This site on the endoribonuclease YbeY from Maricaulaceae poses a problem of mixed chemistry. Acidic side chains, a stretch rich in arginine and lysine, and exposed nonpolar patches lie on one surface, and a binder has to contend with them all.

The target sequence is: MTDVVIEDERVEFVVEADAWSGHDGLMRACLQAIEAGLNAIEDPRAGAAVILFSDDATVHELNRRFRDKDKSTNVLSFPAPEREGYPGDVILAYETCAKEAQAAAISLIDHAAHLALHGVLHLNGFDHQEEDEAAAMEALETAVLTGLGIQDPYLVQE

The starting design, an 88-residue minibinder, is: MSRRRRRRIELLKALALLDEIKDKIKKIFFKVMKQFPGVGIPAYDANDDDDVEESENAEAAYSVLRGYIVAMRILDKMKRAIYRRLAR

Modelled complex:
């Protein structure tokens, strides 16, 4: 195993799709981004958010079955009902994430860290449908990612 | 064959079996999920297609999603435990 499994009381990583294996430092980068984001918000939801490293086929089917959308995407975030006692699940689609990172000339690891942070912010009530909410969410993401030496995702690739 | 080598072979066989089980569980879950109508539960993607109106069956739909996630967590934890033993 090329990467040591890193977990804490607020983040749990699950590798479903083997294509994510062998990306040394992936979980560490995601954990650093998520923890920095959680430290920057008031009263984050209790429990460990689950980050599922998945693939396009799975994300497509989940999107179809639970959102009635017949398409894949790079990440899906499903906030858990309050009674479940944890924030929810963030699910990353390998092939789409890898294609996007290649197209933007950024590392897959940095791209995944951004999307994992993005998903966890959604689990904590952030939204970007309204302009004010979108600006606040993006500003937080930019601050966290650039503080970790990751390129600002909103100036380079939208 | 030494005890260490025998143990390593057994651990590698266990990993292969877990991968086979994962594949079978994934196929079964997606067959079961096909029996559900398109059911809205709150979810977000990376962009603008975020809000899906919550349906009357949202709790049942979430329970199915949770079952899938829990199964994958259990299999991954078992694989991680085996990888730790192999790394010794």
């Amino acid at each position: 195993m090329t990467d040591v499994v890193i977990e804490d009381e607020r983040v749990e990583f699950v590798v479903e799709a083997d294509a994510w294996s062998g990306h040394d430092g992936l979980m560490r980068a995601c954990l650093q981004a998520i923890e920095a984001g959680l430290n920057a918000i008031e009263d984050p939801r209790a429990g460990a958010a689950v980050i599922l490293f998945s693939d396009d086929a799975t994300v497509h089917e989940l999107n179809r079955r639970f959102r009635d959308k017949d398409k894949s995407t790079n990440v899906l975030s499903f906030p858990a009902p309050e009674r479940e006692g944890y924030p929810g699940d963030v699910i990353l689609a390998y092939e789409t994430c890898a294609k996007e990172a290649q197209a933007a000339a950024i590392s897959l690891i940095d791209h995944a860290a951004h999307l994992a942070l993005h998903g966890v912010l959604h689990l904590n009530g952030f939204d970007h449908q309204e302009e004010d909410e979108a600006a606040a969410m993006e500003a937080l993401e930019t601050a966290v990612l650039t503080g970790l030496g990751i390129q600002d995702p909103y100036l380079v690739q939208e | 064959m030494s005890r260490r080598r025998r143990r390593r072979i057994e651990l590698l066989k266990a990993l292969a079996l877990l991968d086979e089980i994962k594949d079978k569980i994934k196929k079964i879950f997606f067959k079961v999920m096909k029996q559900f109508p398109g059911v809205g539960i709150p979810a977000y993607d990376a962009n603008d297609d975020d809000d899906v109106e919550e349906s009357e069956n949202a709790e049942a739909a979430y329970s199915v999603l949770r079952g899938y996630i829990v199964a994958m967590r259990i299999l991954d934890k078992m694989k991680r435990a085996i990888y730790r033993r192999l790394a010794r």

The structures and every effect on binding described here are a model's predictions, plausible estimates rather than measurements.

The binder meets the target with two helices and the long loop between them. Each step makes substitutions in the baseline, the best design so far, and is judged against it.

The first step is F30E/A46P/A61E, and predicted binding is stronger. In the binder's loop, A46 only grazed the target, whereas proline rests against target V75 and H118. Its neighbor N47 gains hydrogen bonds to target T73 and N74, perhaps because proline restricts the backbone. On the second helix, the new glutamate forms a salt bridge with target R65. On the first, E30 keeps the phenylalanine's contact with target E61 but gives up target T58. No single substitution can claim the gain, and all three enter the baseline.

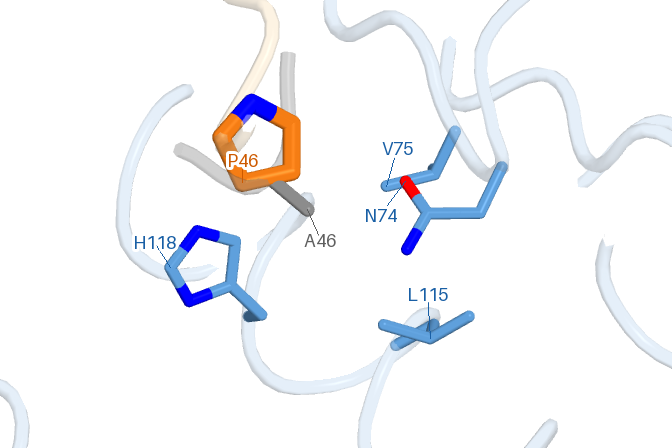
A46P beside target N74, V75, L115 and H118, with the old side chain gray, the new one orange and target residues blue. In every panel, a dashed line is a polar contact in that particular model; a bond that most other predictions lack is treated as absent in the text.

With D50W/R80K, predicted affinity falls. The binder's D50 made a salt bridge with target K69 and a backbone hydrogen bond to target R67; tryptophan instead lies against target H128 and Q129. On the second helix, K80 preserves the arginine's hydrogen bond to the backbone of target F13. The loop change is therefore the likelier cause, and the baseline stays.

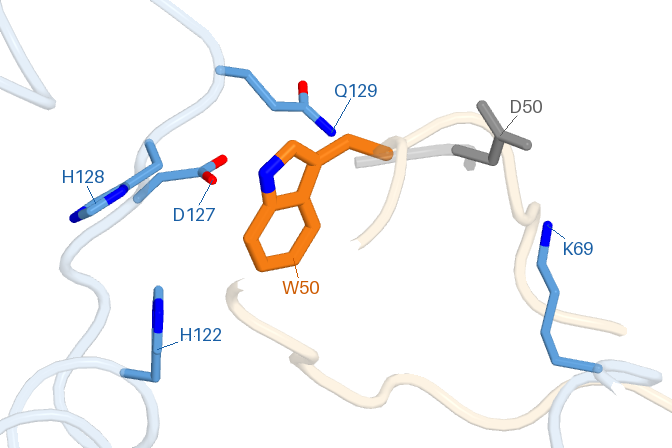
D50W with target K69, H122, D127, H128 and Q129.

M33L leaves predicted binding about the same. Leucine on the first helix covers target R65 and F66 as methionine did, so either nonpolar side chain seems to serve. A few contacts elsewhere lapse with little apparent cost, and M33 is retained.

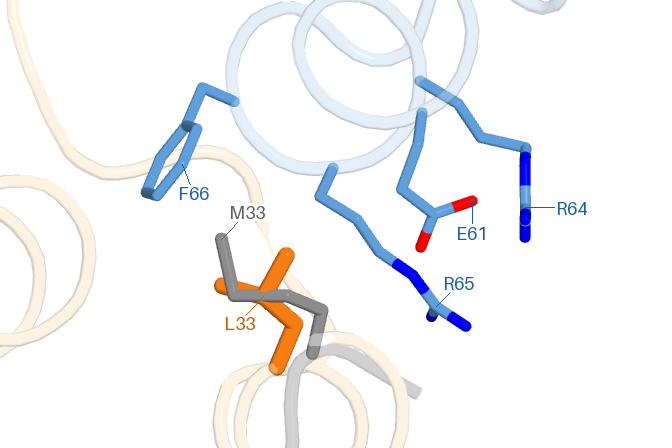
M33L near target E61, R64, R65 and F66.

E30D/D48L/Y68R is expected to reduce affinity sharply. The binder's D48 sat among target R67, K69 and K71, forming salt bridges with each. Leucine still touches the lysines but cannot pair with their charges. Meanwhile, D30 puts a negative charge close to target E61, and R68 on the second helix trades tyrosine's packing against target E16 and T58 for a salt bridge with E16. Any of these could contribute, and the set is discarded.

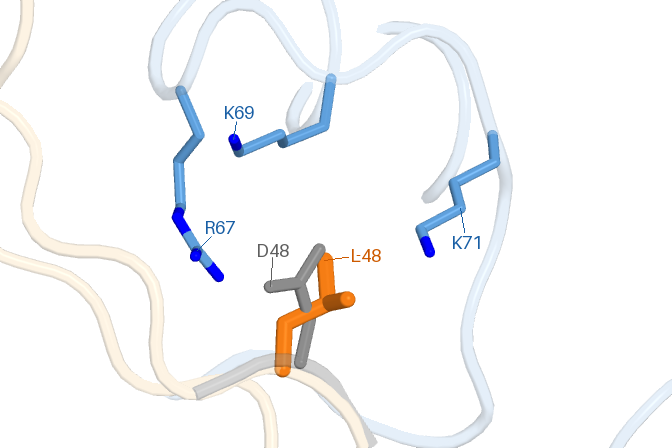
D48L with target R67, K69 and K71.

After K34E/P37E/Y62R, predicted affinity is essentially unchanged. The binder's E34 gains a salt bridge with target R65, while the binder's E61 loses its own, and E37 finds no lasting partner. On the second helix, R62 gives up tyrosine's contact with target F78 but pairs with target E84 and D89. Gains and losses may cancel, and nothing is carried forward.

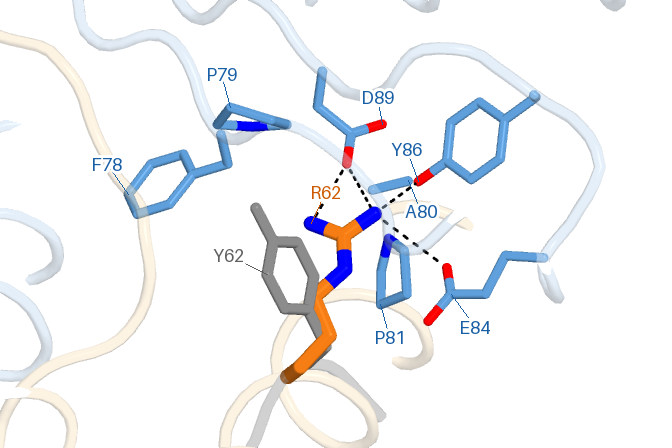
Y62R among target F78, A80, P81, E84, Y86 and D89.

K26R/Y62F also makes little difference to predicted binding. Arginine on the first helix reproduces lysine's salt bridges with target E16 and D55 and its hydrogen bond to target T58. Phenylalanine keeps a ring against target A80 and P81, suggesting that the tyrosine hydroxyl is dispensable here. The baseline stands.

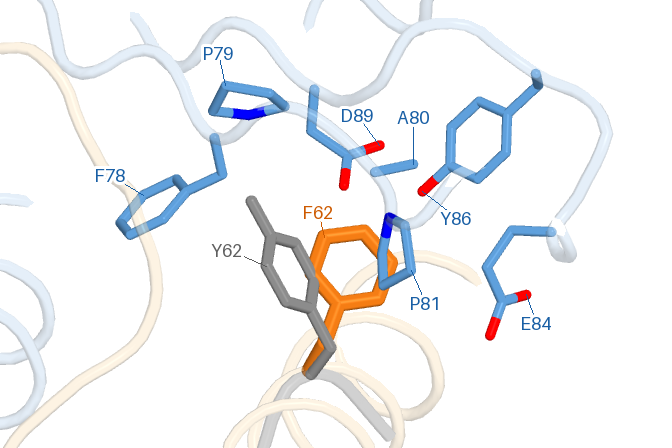
Y62F with target F78, A80, P81, E84 and Y86.

For D45E/D48S/D50S, predicted binding is weaker. The longer E45 keeps aspartate's links to target R67 and T73 and reaches target K69, but leaves target L76. Both serines lose the salt bridges their aspartates made, and the binder's N47 loses its hydrogen bonds. Removing negative charge opposite a basic surface is a plausible cause, and the aspartates stay.

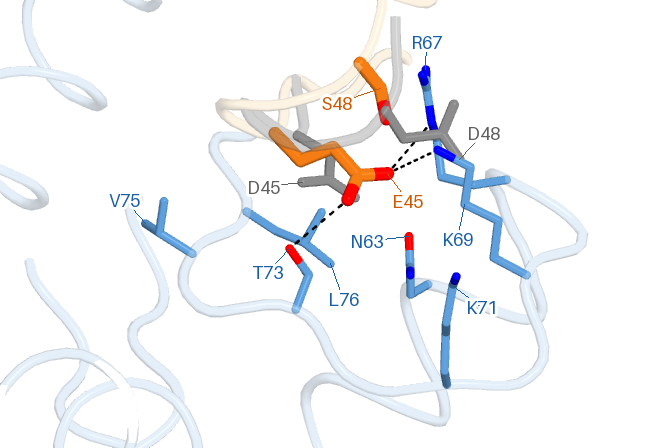
D45E and D48S with target R67, K69, K71, T73 and L76.

E30F/Y83K is expected to enhance affinity. Position 30 returns to phenylalanine, still touching target E61 but no longer placing an acid next to an acid. Late in the second helix, Y83 had no stable contact, and lysine merely brushes target S21. These contacts do not settle which substitution helps. Both join the baseline, undoing F30E.

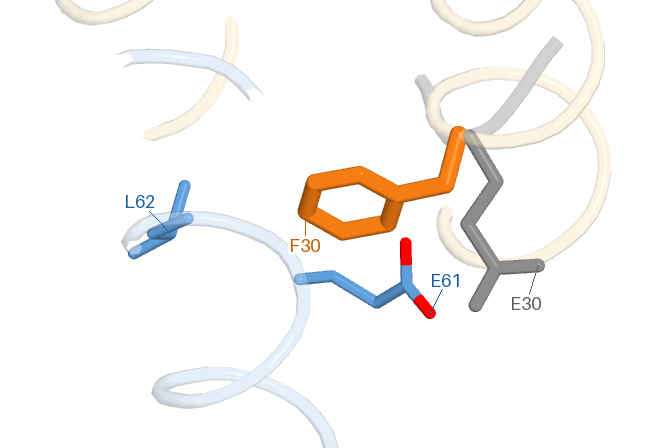
E30F beside target E61 and L62.

With R73M, predicted affinity rises. Arginine on the second helix lay across target E12 and V14 and made a salt bridge with E12. Methionine sacrifices that bridge, keeps the packing and also reaches target V50. The valines offer a nonpolar patch on the target's strands, which probably suits a flexible, uncharged side chain better. Farther away, the binder's V39 gains backbone hydrogen bonds with target R67 and D68. M73 becomes part of the baseline.

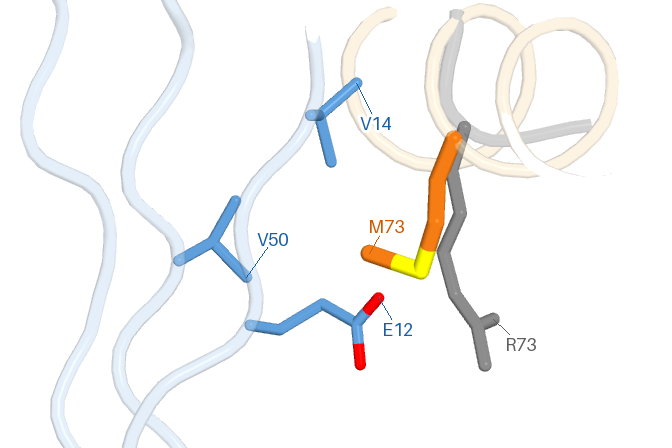
R73M against target E12, V14 and V50.

A43V/D48G makes predicted binding much weaker. In the loop, valine adds target F66 and L76 to alanine's contacts with target R67 and F78. Glycine, however, abandons the salt bridges from the binder's D48 to target K69 and K71, and it also makes the backbone more flexible. The pair is not kept.

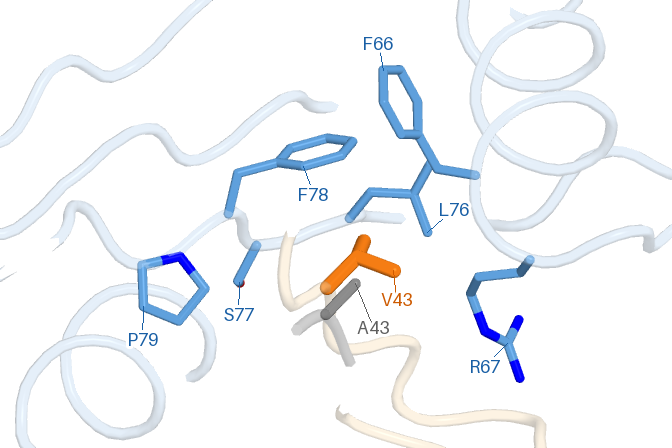
A43V with target F66, R67, L76 and F78.

D45G alone is expected to reduce affinity greatly. Aspartate formed a salt bridge with target R67, hydrogen-bonded to target T73 and nestled against target L76. Glycine offers only a backbone hydrogen bond to target H128. Contacts from the first helix also slip, so D45 may help seat the binder as a whole. It remains in the baseline.

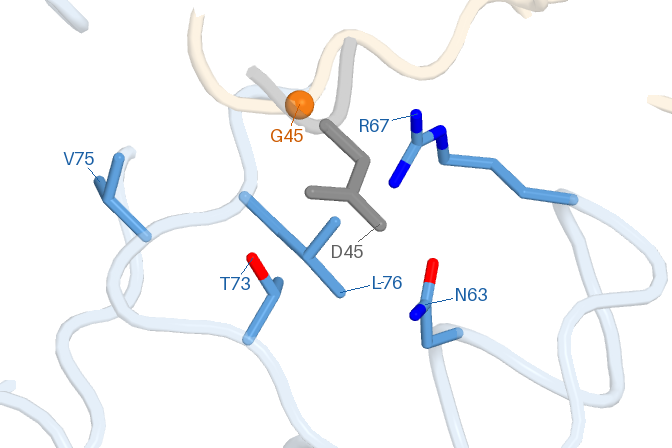
D45G with target N63, R67, T73, V75 and L76.

Predicted affinity falls with M33Q/Y44Q. Glutamine at 33 scarcely reaches target R65, which methionine lay against, and the backbone hydrogen bond to target R64 is lost. In the loop, Q44 retains both the backbone pairing with target S77 and the contact with target H122. That points tentatively to position 33, although losing the aromatic ring at 44 could matter too. Neither is adopted.

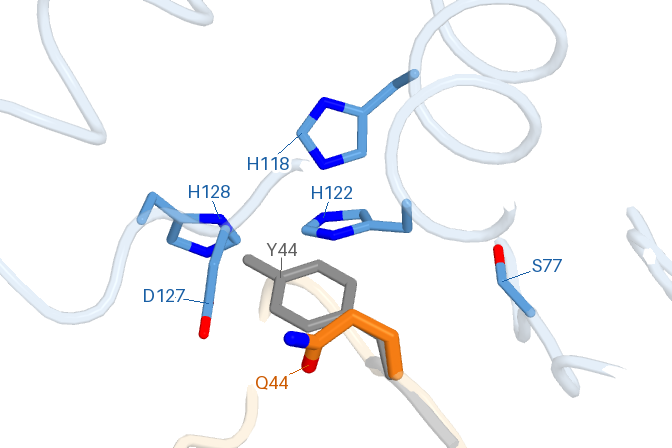
Y44Q near target S77, H118, H122, D127 and H128.

A43V by itself gives weaker predicted binding. Valine again touches more of the target, adding F66 and L76, but the backbone hydrogen bonds of the binder's M33 and F36 shift from target R64 to R65. A branched side chain may be nudging the loop out of its preferred position, so alanine stays. The larger drop with A43V/D48G suggests that D48G carried its own cost.

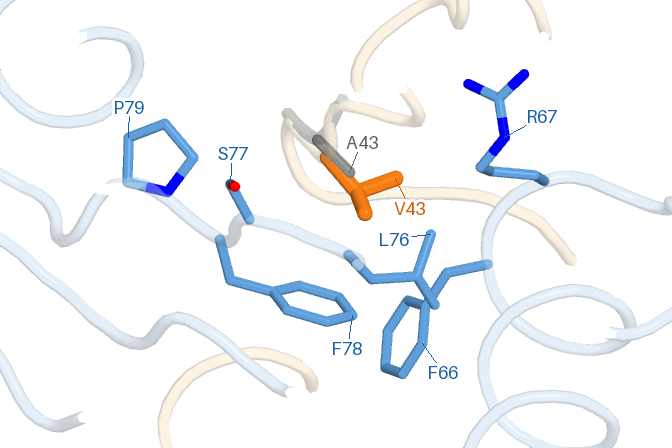
A43V among target F66, R67, L76, S77, F78 and P79.

Y62R on its own is expected to reduce affinity. Arginine keeps contact with target A80, P81 and Y86 and makes a salt bridge with target D89, but loses tyrosine's packing against target F78 and E84. The ring appears to be worth more than the added charge. The earlier neutral result with Y62R involved other substitutions and a different baseline, either of which could have masked this. Tyrosine is retained.

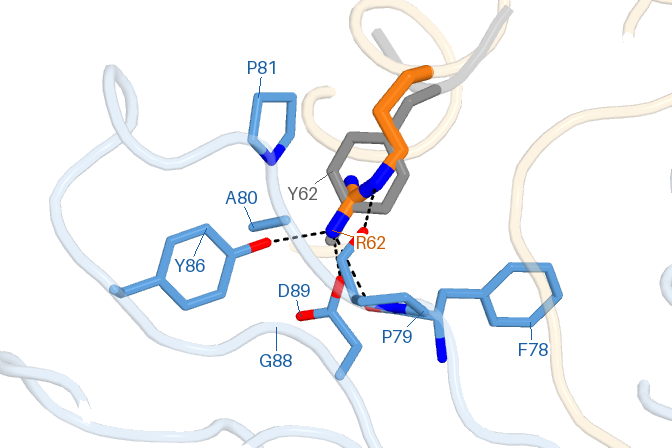
Y62R with target F78, A80, P81, Y86 and D89.

With D48Q, predicted affinity falls steeply. Glutamine still touches target K71, but the salt bridges to target K69 and K71 disappear, along with the backbone hydrogen bond to target R67. This isolated change suggests that polarity is not enough and that the position needs negative charge, consistent with the leucine, serine and glycine variants. The baseline keeps D48.

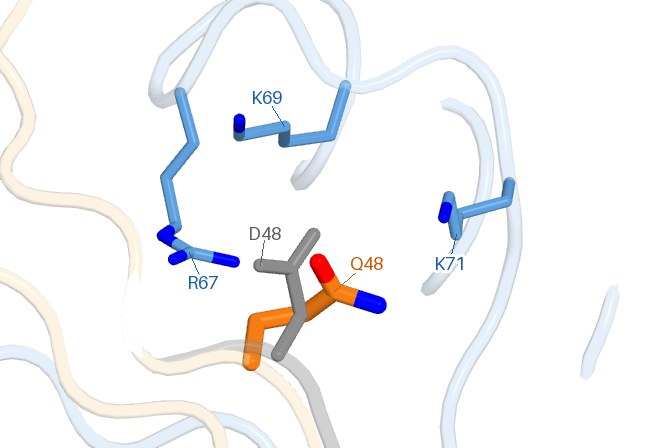
D48Q facing target R67, K69 and K71.

For A43V/D45G, predicted binding is weaker. Valine makes its wider set of contacts, while glycine forfeits aspartate's hold on target R67, T73 and L76. The drop is milder than for D45G alone, which the contacts do not clearly explain; the costs evidently do not simply add. The baseline is unchanged.

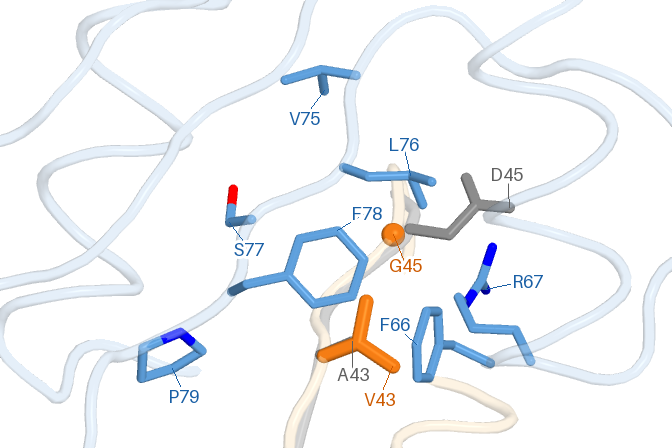
A43V and D45G with target F66, R67, V75, L76 and F78.

N47G/D50L is expected to cause a large loss of affinity. Glycine removes the loop's hydrogen bonds from N47 to target T73 and N74. The binder's D50 only skims target R67 and K69 in this baseline, and leucine makes a backbone hydrogen bond to target Q129 instead. The asparagine is the more obvious loss, though removing a charge near the basic stretch may add to it. Both are left behind.

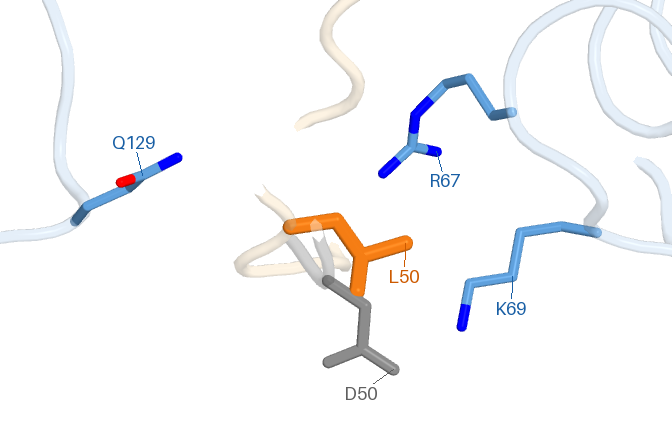
D50L near target R67, K69 and Q129.

P37E/D45G gives far weaker predicted binding. Proline and glutamate at loop position 37 both make only glancing contact with target R65. Glycine at 45 again loses the salt bridge to target R67 and the hydrogen bond to target T73, which could account for the result given the effect of D45G alone. The pair is dropped.

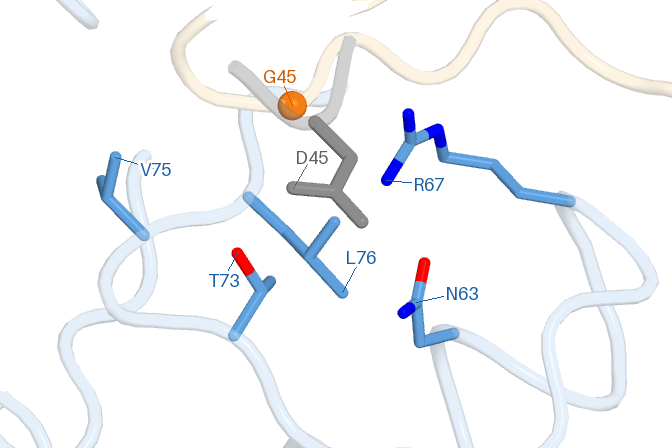
D45G beside target R67, T73, V75 and L76.

The best design overall is the baseline reached with R73M, carrying A46P/A61E/R73M/Y83K relative to the start. Its predicted binding is much stronger than that of the starting design, and its interface is modelled with confidence.

Its sequence is: MSRRRRRRIELLKALALLDEIKDKIKKIFFKVMKQFPGVGIPAYDPNDDDDVEESENAEAEYSVLRGYIVAMMILDKMKRAIKRRLAR

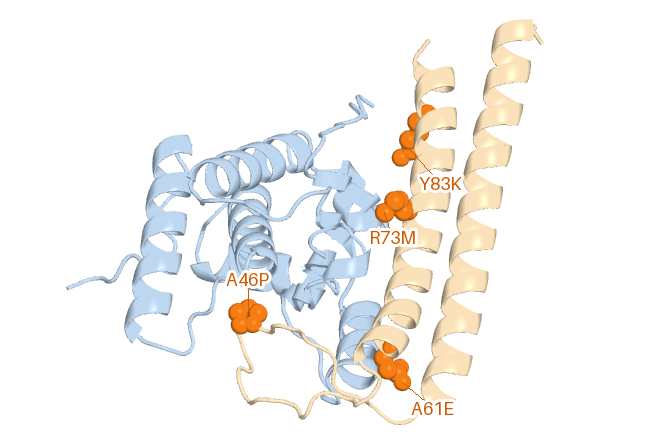
The final complex, with the target pale blue, the binder pale orange and side chains that differ from the start shown as orange spheres.

Above all, the predictions favor an acidic binder loop facing the target's basic stretch, with D45 against target R67 and T73 and D48 against target K69 and K71. Around these, they favor a small alanine at 43 and, with less direct evidence, P46 over target V75, N47 bonded to target T73 and N74, and an aspartate at 50.

On the binder's helices, the predictions favor nonpolar side chains over the target's exposed patches: methionine at 73 for target V14 and V50, an aromatic ring at 62 for target A80 and P81, methionine or leucine at 33 for target R65, and probably phenylalanine at 30. Lysine or arginine at 26 suits target E16 and D55. In the final model, the binder's E61 pairs with target R65 and its K83 with target D3, though neither was tested alone. The changes to avoid are neutralizing D45 or D48, putting glycine in this part of the loop, enlarging A43 to valine, and trading the packing at 62 or 73 for an arginine salt bridge.